Mutating a nanobody against a dioxygenase LigA domain

A histidine, preceded by two prolines, lies in a long loop near the end of the target chain. Its ring can both stack against other side chains and form hydrogen bonds. The target is an extradiol ring-cleavage dioxygenase LigAB LigA subunit domain-containing protein from Alphaproteobacteria, possibly just one domain of it, and the binder is a nanobody of 122 residues.

Target sequence: MSKLLEFMTKLGEDSAFRDSYVADPDGVMKNFGLTDAECKMIRTADVEGIKKTLGVEHVYLNVHVPPHGNDEIK

Starting nanobody: QVQLQESGGGLVQAGGSLRLSCAKSGRTLRIYAMGWFRQAPGKEREFVAAISWSGGSTNYADSVKGRFTILRDKGMNTAYLQMNSLEPEDTAVYYCAAIAVFEVLGIELVFWGQGTQVTVSS

All structures and outcomes here are model predictions, and experiments might show something different. Each step mutates the running best, initially the starting nanobody, and is compared with it. Numbering is sequential along each chain and follows no antibody scheme.

Step 1 makes Thr28Ile/Ala100Lys/Glu108Gln, and predicted affinity falls. The mutations add a hydrophobic side chain to the first binding loop, CDR1, and make the third, CDR3, more positive. Neither the start nor this variant can be placed reliably on the target, so contacts offer no explanation.

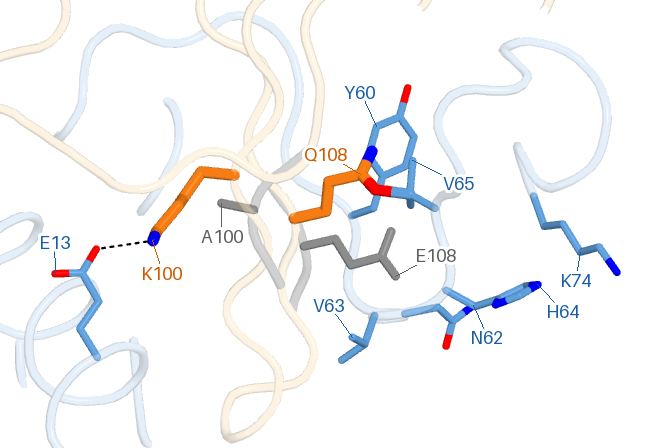
Glu108Gln and Ala100Lys with target Glu13, Tyr60 and Val65; in close-ups, old side chains are gray, new ones orange and target residues blue. The close-ups each come from a single predicted structure, whose polar contacts are dashed; a bond that most other predictions lack is treated as absent in the text.

In step 2, Asn59Arg/Phe102Asp/Ile107Leu underperforms in silico. CDR2 gains a positive charge, while CDR3 trades an aromatic ring for a carboxylate and reshapes an aliphatic side chain. The binding geometry remains uncertain.

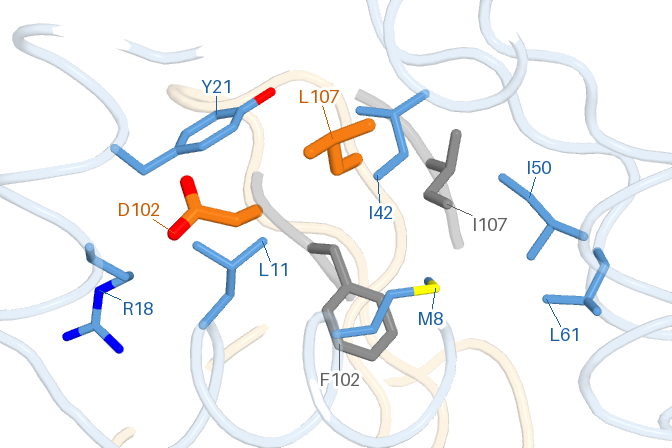
Ile107Leu and Phe102Asp with target Met8, Leu11, Tyr21 and Ile50.

Step 3, Phe102Met/Leu105Asp/Phe111Met, is inferior by the score. CDR3 loses two rings and exchanges a leucine for an acid. Reduced hydrophobic surface may be the cost, though there is no dependable complex to confirm it.

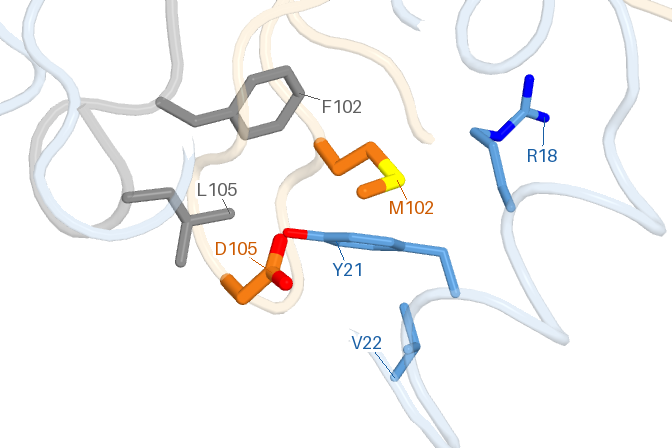
Leu105Asp and Phe102Met near target Arg18, Tyr21 and Val22, with the old binder laid onto the new pose.

With Tyr32Phe/Glu108Arg/Leu109Val in step 4, predicted affinity is about unchanged. Removing a CDR1 hydroxyl, reversing a CDR3 charge and shortening its neighbor still yields no clear binding mode. The starting nanobody remains the running best.

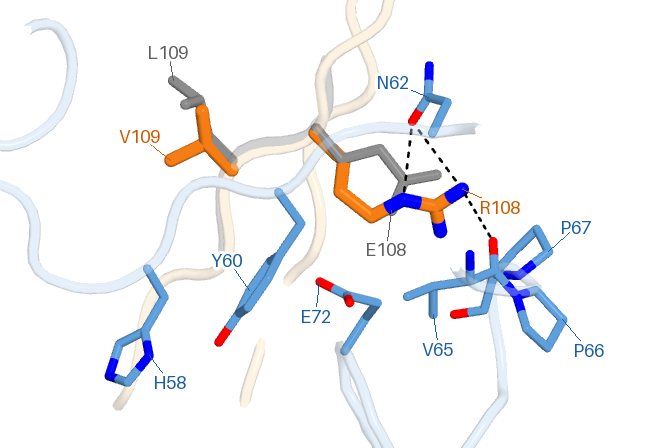
Glu108Arg and Leu109Val with target His58, Tyr60, Val65 and Glu72.

Step 5 introduces Ala33Asp/Val101Ile/Glu108Gln, and predicted affinity rises. A credible complex now appears. Asp33 in CDR1 hydrogen bonds to target His68, the loop histidine, and Ile101 in CDR3 rests against the same residue. Binder Gln108 pairs its backbone with that of target Tyr60, on a strand, and contacts target Val65. Giving the histidine both a polar and a nonpolar partner plausibly settles the complex, although no single mutation can be credited. All three are carried forward.

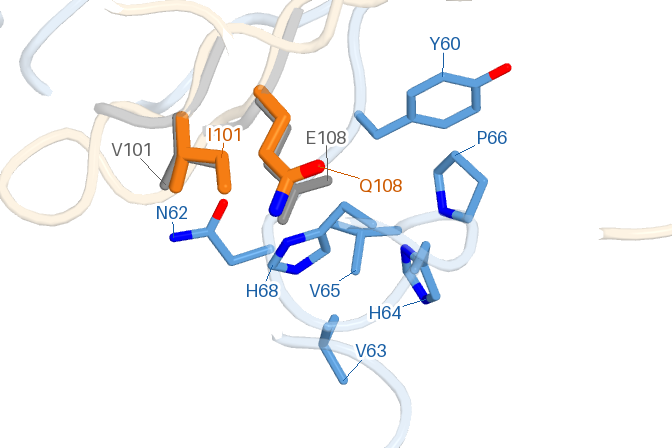
Glu108Gln and Val101Ile with target Tyr60, Val65 and His68.

Thr28Ile/Ile31Tyr/Glu103Asp, step 6, underperforms the new running best in silico. Beforehand, binder Thr28 has no lasting partner, Ile31 lies against target Gly12 and Glu13, and binder Glu103 grazes target Asn62. The variant has no trustworthy placement, which leaves the responsible mutation unknown.

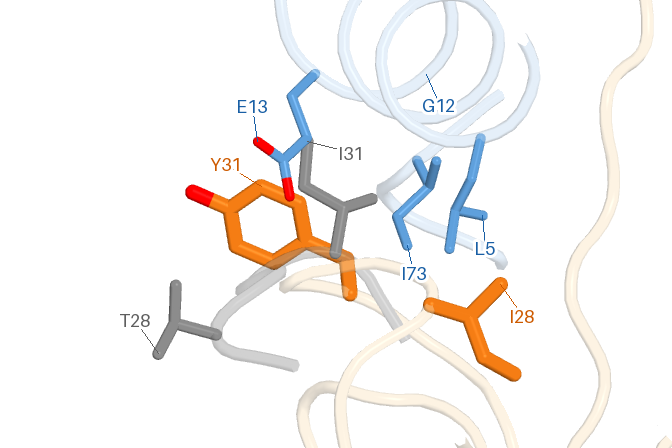
Ile31Tyr and Thr28Ile with target Leu5, Gly12, Glu13 and Ile73.

Step 7 makes Ile107Asn/Phe111Ile, and predicted affinity falls sharply. In CDR3, Ile107 contacts target Met8 and Val59, while Phe111 meets target Val56. After mutation the complex is no longer well defined. An amide is costly to bury among nonpolar groups, and isoleucine offers less surface than phenylalanine, so either change could contribute.

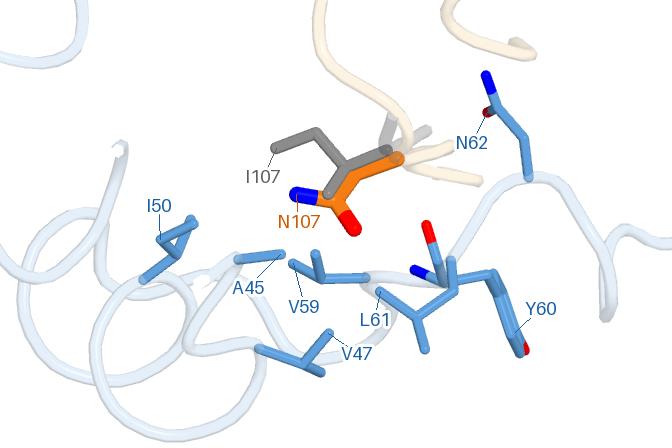
Ile107Asn near target Ile50, Val59 and Leu61, with the variant laid onto the earlier design's pose.

In step 8, Arg27Ser/Gly106Tyr/Leu109Met is inferior by the score. Binder Arg27 reaches target Met1 and Leu5 and hydrogen bonds to Thr9, a span serine probably cannot match. Binder Gly106 pairs backbones with target Asn62, and binder Leu109 sits against target Met8, Leu54 and Val59. None of these contacts can be confirmed in the poorly placed variant.

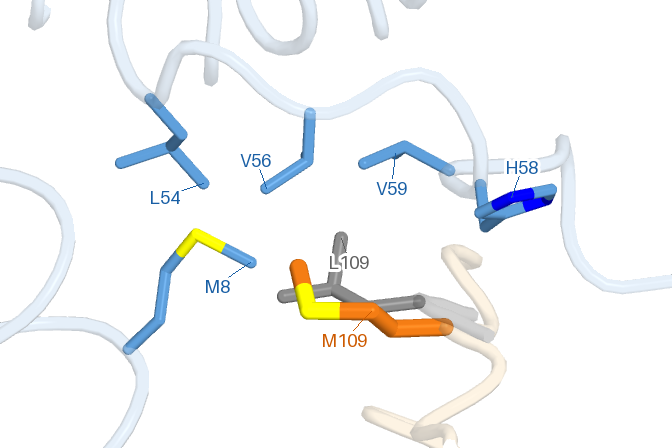
Leu109Met with target Met8, Leu54 and Val59.

Step 9, Ile31Tyr/Ile107Met, underperforms in silico. A larger ring replaces the isoleucine beside target Gly12 and Glu13, and a flexible chain replaces the one on target Met8 and Val59. The binding mode becomes uncertain, suggesting that this arrangement accommodates at least one of them poorly.

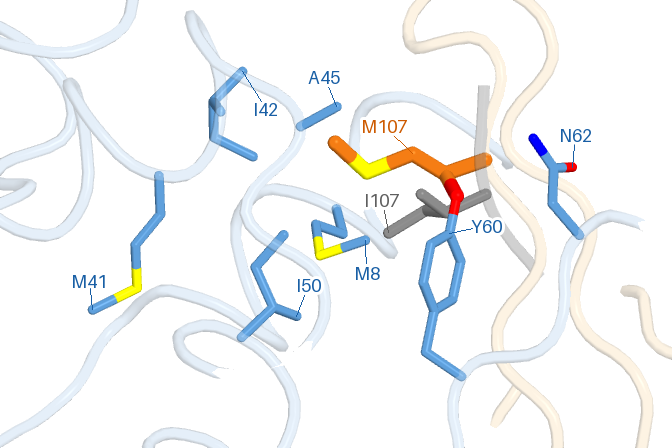
Ile107Met with target Met8, Ile42, Ala45 and Ile50.

For Ser52Leu/Ser57Leu/Gly106Trp in step 10, predicted affinity falls. Both CDR2 serines lie by target Gly69, and Ser57 hydrogen bonds to its backbone, which a leucine side chain cannot do. Tryptophan may also restrict the binder backbone where it pairs with target Asn62. No reliable complex emerges.

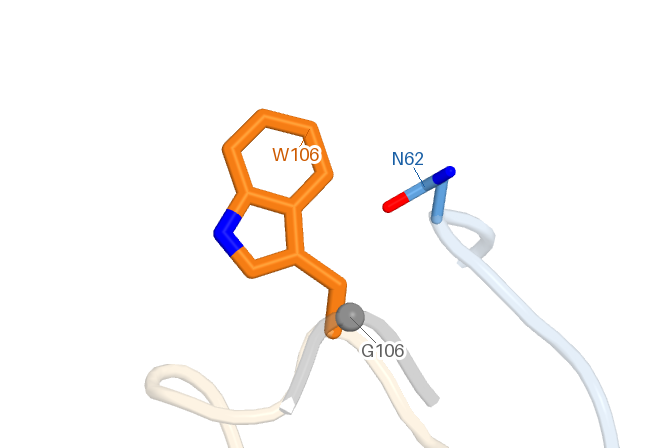
Gly106Trp with target Asn62.

Step 11, Arg30Asn/Ser57Ala/Val104Leu, proves inferior by the score. In the running best, Arg30 makes a backbone hydrogen bond to target Glu13, and binder Val104 nestles among target Leu11, Arg18 and Tyr21. Leucine might crowd this helical patch, and alanine lacks the hydroxyl that bonds to target Gly69, but the variant's geometry is too uncertain to decide.

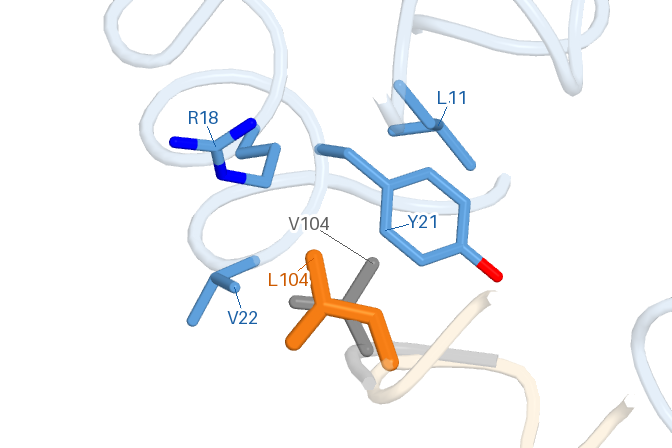
Val104Leu with target Leu11, Arg18, Tyr21 and Val22.

Arg27Gln/Phe102Leu/Leu109Ile, step 12, underperforms in silico. Here the complex stays defined. Gln27 gives up arginine's contacts with target Met1, Leu5 and Thr9, while binder Leu102 keeps the contact with target Met8. Binder Ile109 only brushes target Met8, Leu54 and Val59, where leucine fits closely, perhaps because it branches nearer the backbone. The bond from binder Arg30 to target Glu13 also disappears.

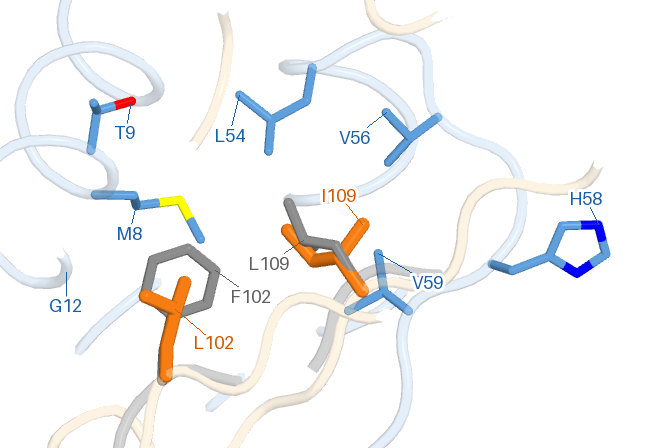
Leu109Ile and Phe102Leu with target Met8, Leu54 and Val59.

Step 13 makes Ser54Gly/Ala100Lys, and predicted affinity falls steeply. Neither original residue touches the target consistently, and the variant cannot be placed with confidence. The contacts do not explain this loss.

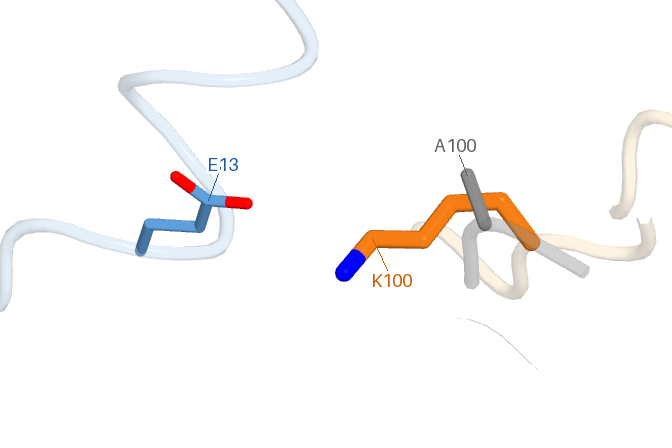
Ala100Lys with target Glu13.

In step 14, Phe102Met/Leu105Met/Gly106Met is far inferior by the score. Binder Leu105 occupies a hydrophobic patch formed by target Met8, Leu11, Tyr21 and Ile42, with binder Phe102 also on Met8 and binder Gly106 paired to target Asn62. The variant loses any clear binding mode. Since methionine is also nonpolar, shape or backbone freedom may matter as much as hydrophobicity here.

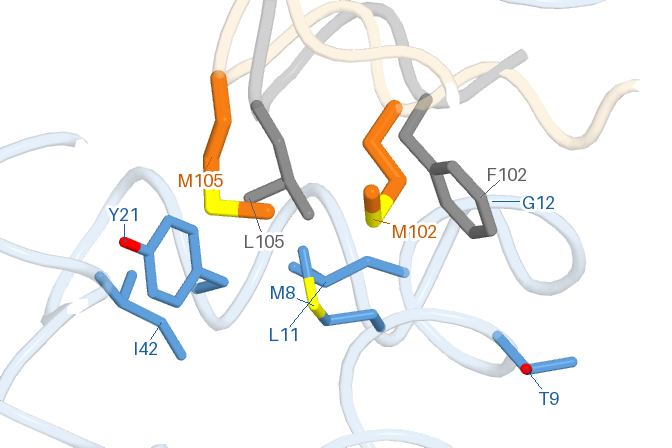
Leu105Met and Phe102Met with target Met8, Leu11, Tyr21 and Ile42.

Step 15, Ala100Lys/Phe102Val/Ile107Met, outperforms the running best in silico. The nanobody shifts on the target. Lys100 lies along target Gly12 and Glu13, where alanine has no steady contact. The smaller side chain at binder position 102 moves from target Met8 to Leu11, and the longer one at 107 leaves target Met8 and Val59 for Ala45 and Ile50.

Elsewhere, binder Ile31, Phe47 and Trp53 gain contacts with target Ile73, Pro66 and Asp71, respectively, while binder Gly106, Gln108 and Val110 lose their backbone bonds to target Asn62, Tyr60 and His58. Lys100 and Met107 have both appeared in losing variants, so their value probably depends on their companions and the shifted pose. All three mutations join the running best.

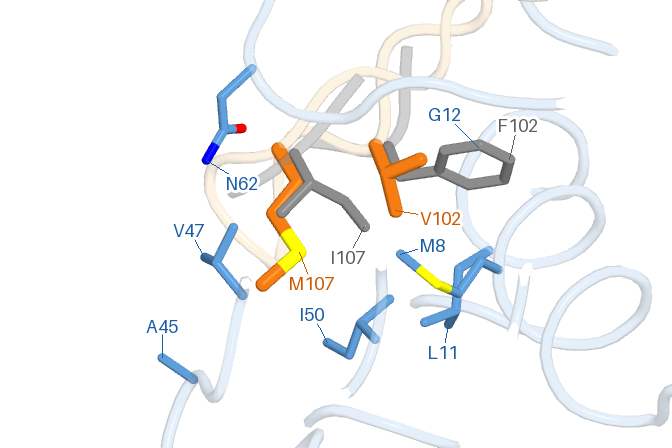
Ile107Met and Phe102Val with target Met8, Leu11, Ala45 and Ile50.

With Val104Phe/Leu105Pro in step 16, predicted affinity falls sharply. The original pair has kept its place around target Leu11 and Tyr21 through the shift, whereas the variant has no dependable placement. Phenylalanine may be too bulky, and proline both removes leucine's reach and constrains the loop.

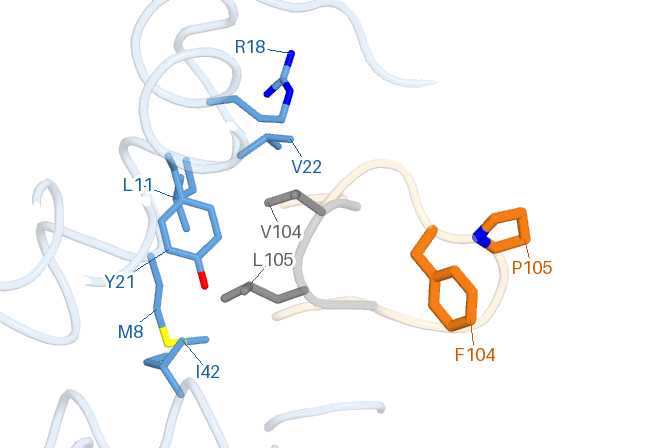
Val104Phe and Leu105Pro near target Leu11, Tyr21 and Ile42, with the variant laid onto the earlier design's pose.

Step 17, Thr28Ile/Ile31Tyr, is superior by the score. Where threonine only grazes target Thr9 and Glu13, Ile28 lies against target Met1, Leu5, Glu6 and Thr9, plausibly burying more of the first helix. Binder Tyr31 keeps the contact with target Ile73 and also reaches Glu13. Binder Tyr32 and Lys100 now meet target Thr9, the tyrosine through a hydrogen bond.

A close approach of like charges, binder Glu103 and target Glu72, disappears, although binder Ser57 and Asn59 lose contacts with target His68 and Pro66. The same two mutations lose in step 6, so either the earlier background or the accompanying Glu103Asp probably makes the difference. Both are carried forward.

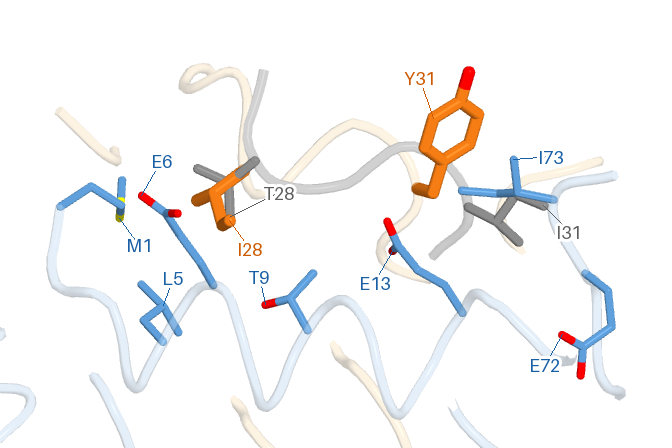
Thr28Ile and Ile31Tyr with target Met1, Leu5, Thr9, Glu13 and Ile73.

In step 18, Tyr31Ile/Val110Asp underperforms in silico by a wide margin. Binder Val110 by now pairs backbones with target Tyr60 and rests on target Val63. Aspartate suits strands poorly and would put a charge against that nonpolar neighbor, while the reversion removes the ring spanning target Glu13 and Ile73. Either may explain why the complex becomes uncertain.

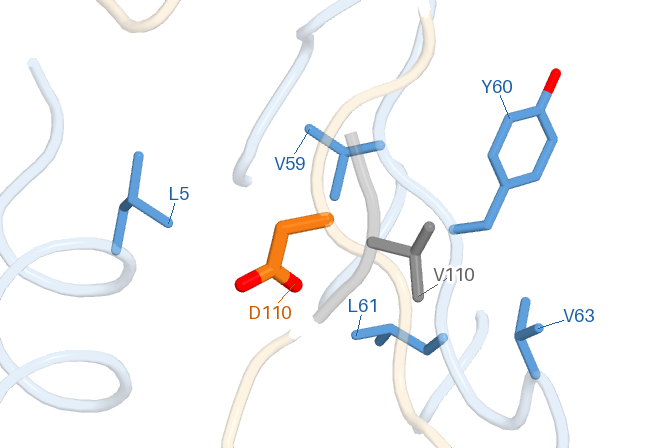
Val110Asp near target Val59, Tyr60 and Val63, with the variant laid onto the earlier design's pose.

The best design overall comes from step 17 and carries Thr28Ile/Ile31Tyr/Ala33Asp/Ala100Lys/Val101Ile/Phe102Val/Ile107Met/Glu108Gln. Its predicted affinity is far above that of the start, and its interface is modelled with moderate confidence.

Final nanobody: QVQLQESGGGLVQAGGSLRLSCAKSGRILRYYDMGWFRQAPGKEREFVAAISWSGGSTNYADSVKGRFTILRDKGMNTAYLQMNSLEPEDTAVYYCAAIKIVEVLGMQLVFWGQGTQVTVSS

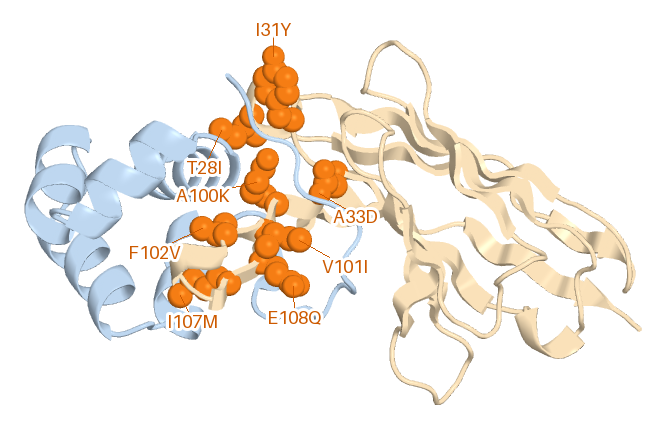
The whole final complex, with the target pale blue, the binder pale orange and side chains that differ from the start as orange spheres.

The predictions favor a binder that covers the target's helices with well-fitted aliphatic side chains. In CDR3, Val102, Val104 and Leu105 gather around target Leu11, Met107 reaches target Ala45 and Ile50, and Leu109 meets target Met8 and Leu61. Along the first helix, binder Ile28 and Tyr31 supply packing surface, Tyr32 bonds to target Thr9, and binder Lys100 forms a salt bridge with target Glu13.

Along the target's strand and final loop, the models favor backbone pairing and a mix of aromatic and polar groups. Binder Val110 and Trp112 pair with target Tyr60 and His58, and framework Phe37 and Phe47 cover target Val65. Binder Asp33 hydrogen bonds to target His68, as binder Ser52 and Ser54 do to target Asp71.

The predictions disfavor variants with polar or charged residues at binder positions 105, 107 and 110, larger residues at 104 or 106, or proline at 105. Because every mutation is tested in company, these preferences apply to combinations, and a mutation that loses in one setting can deserve another try once the pose changes.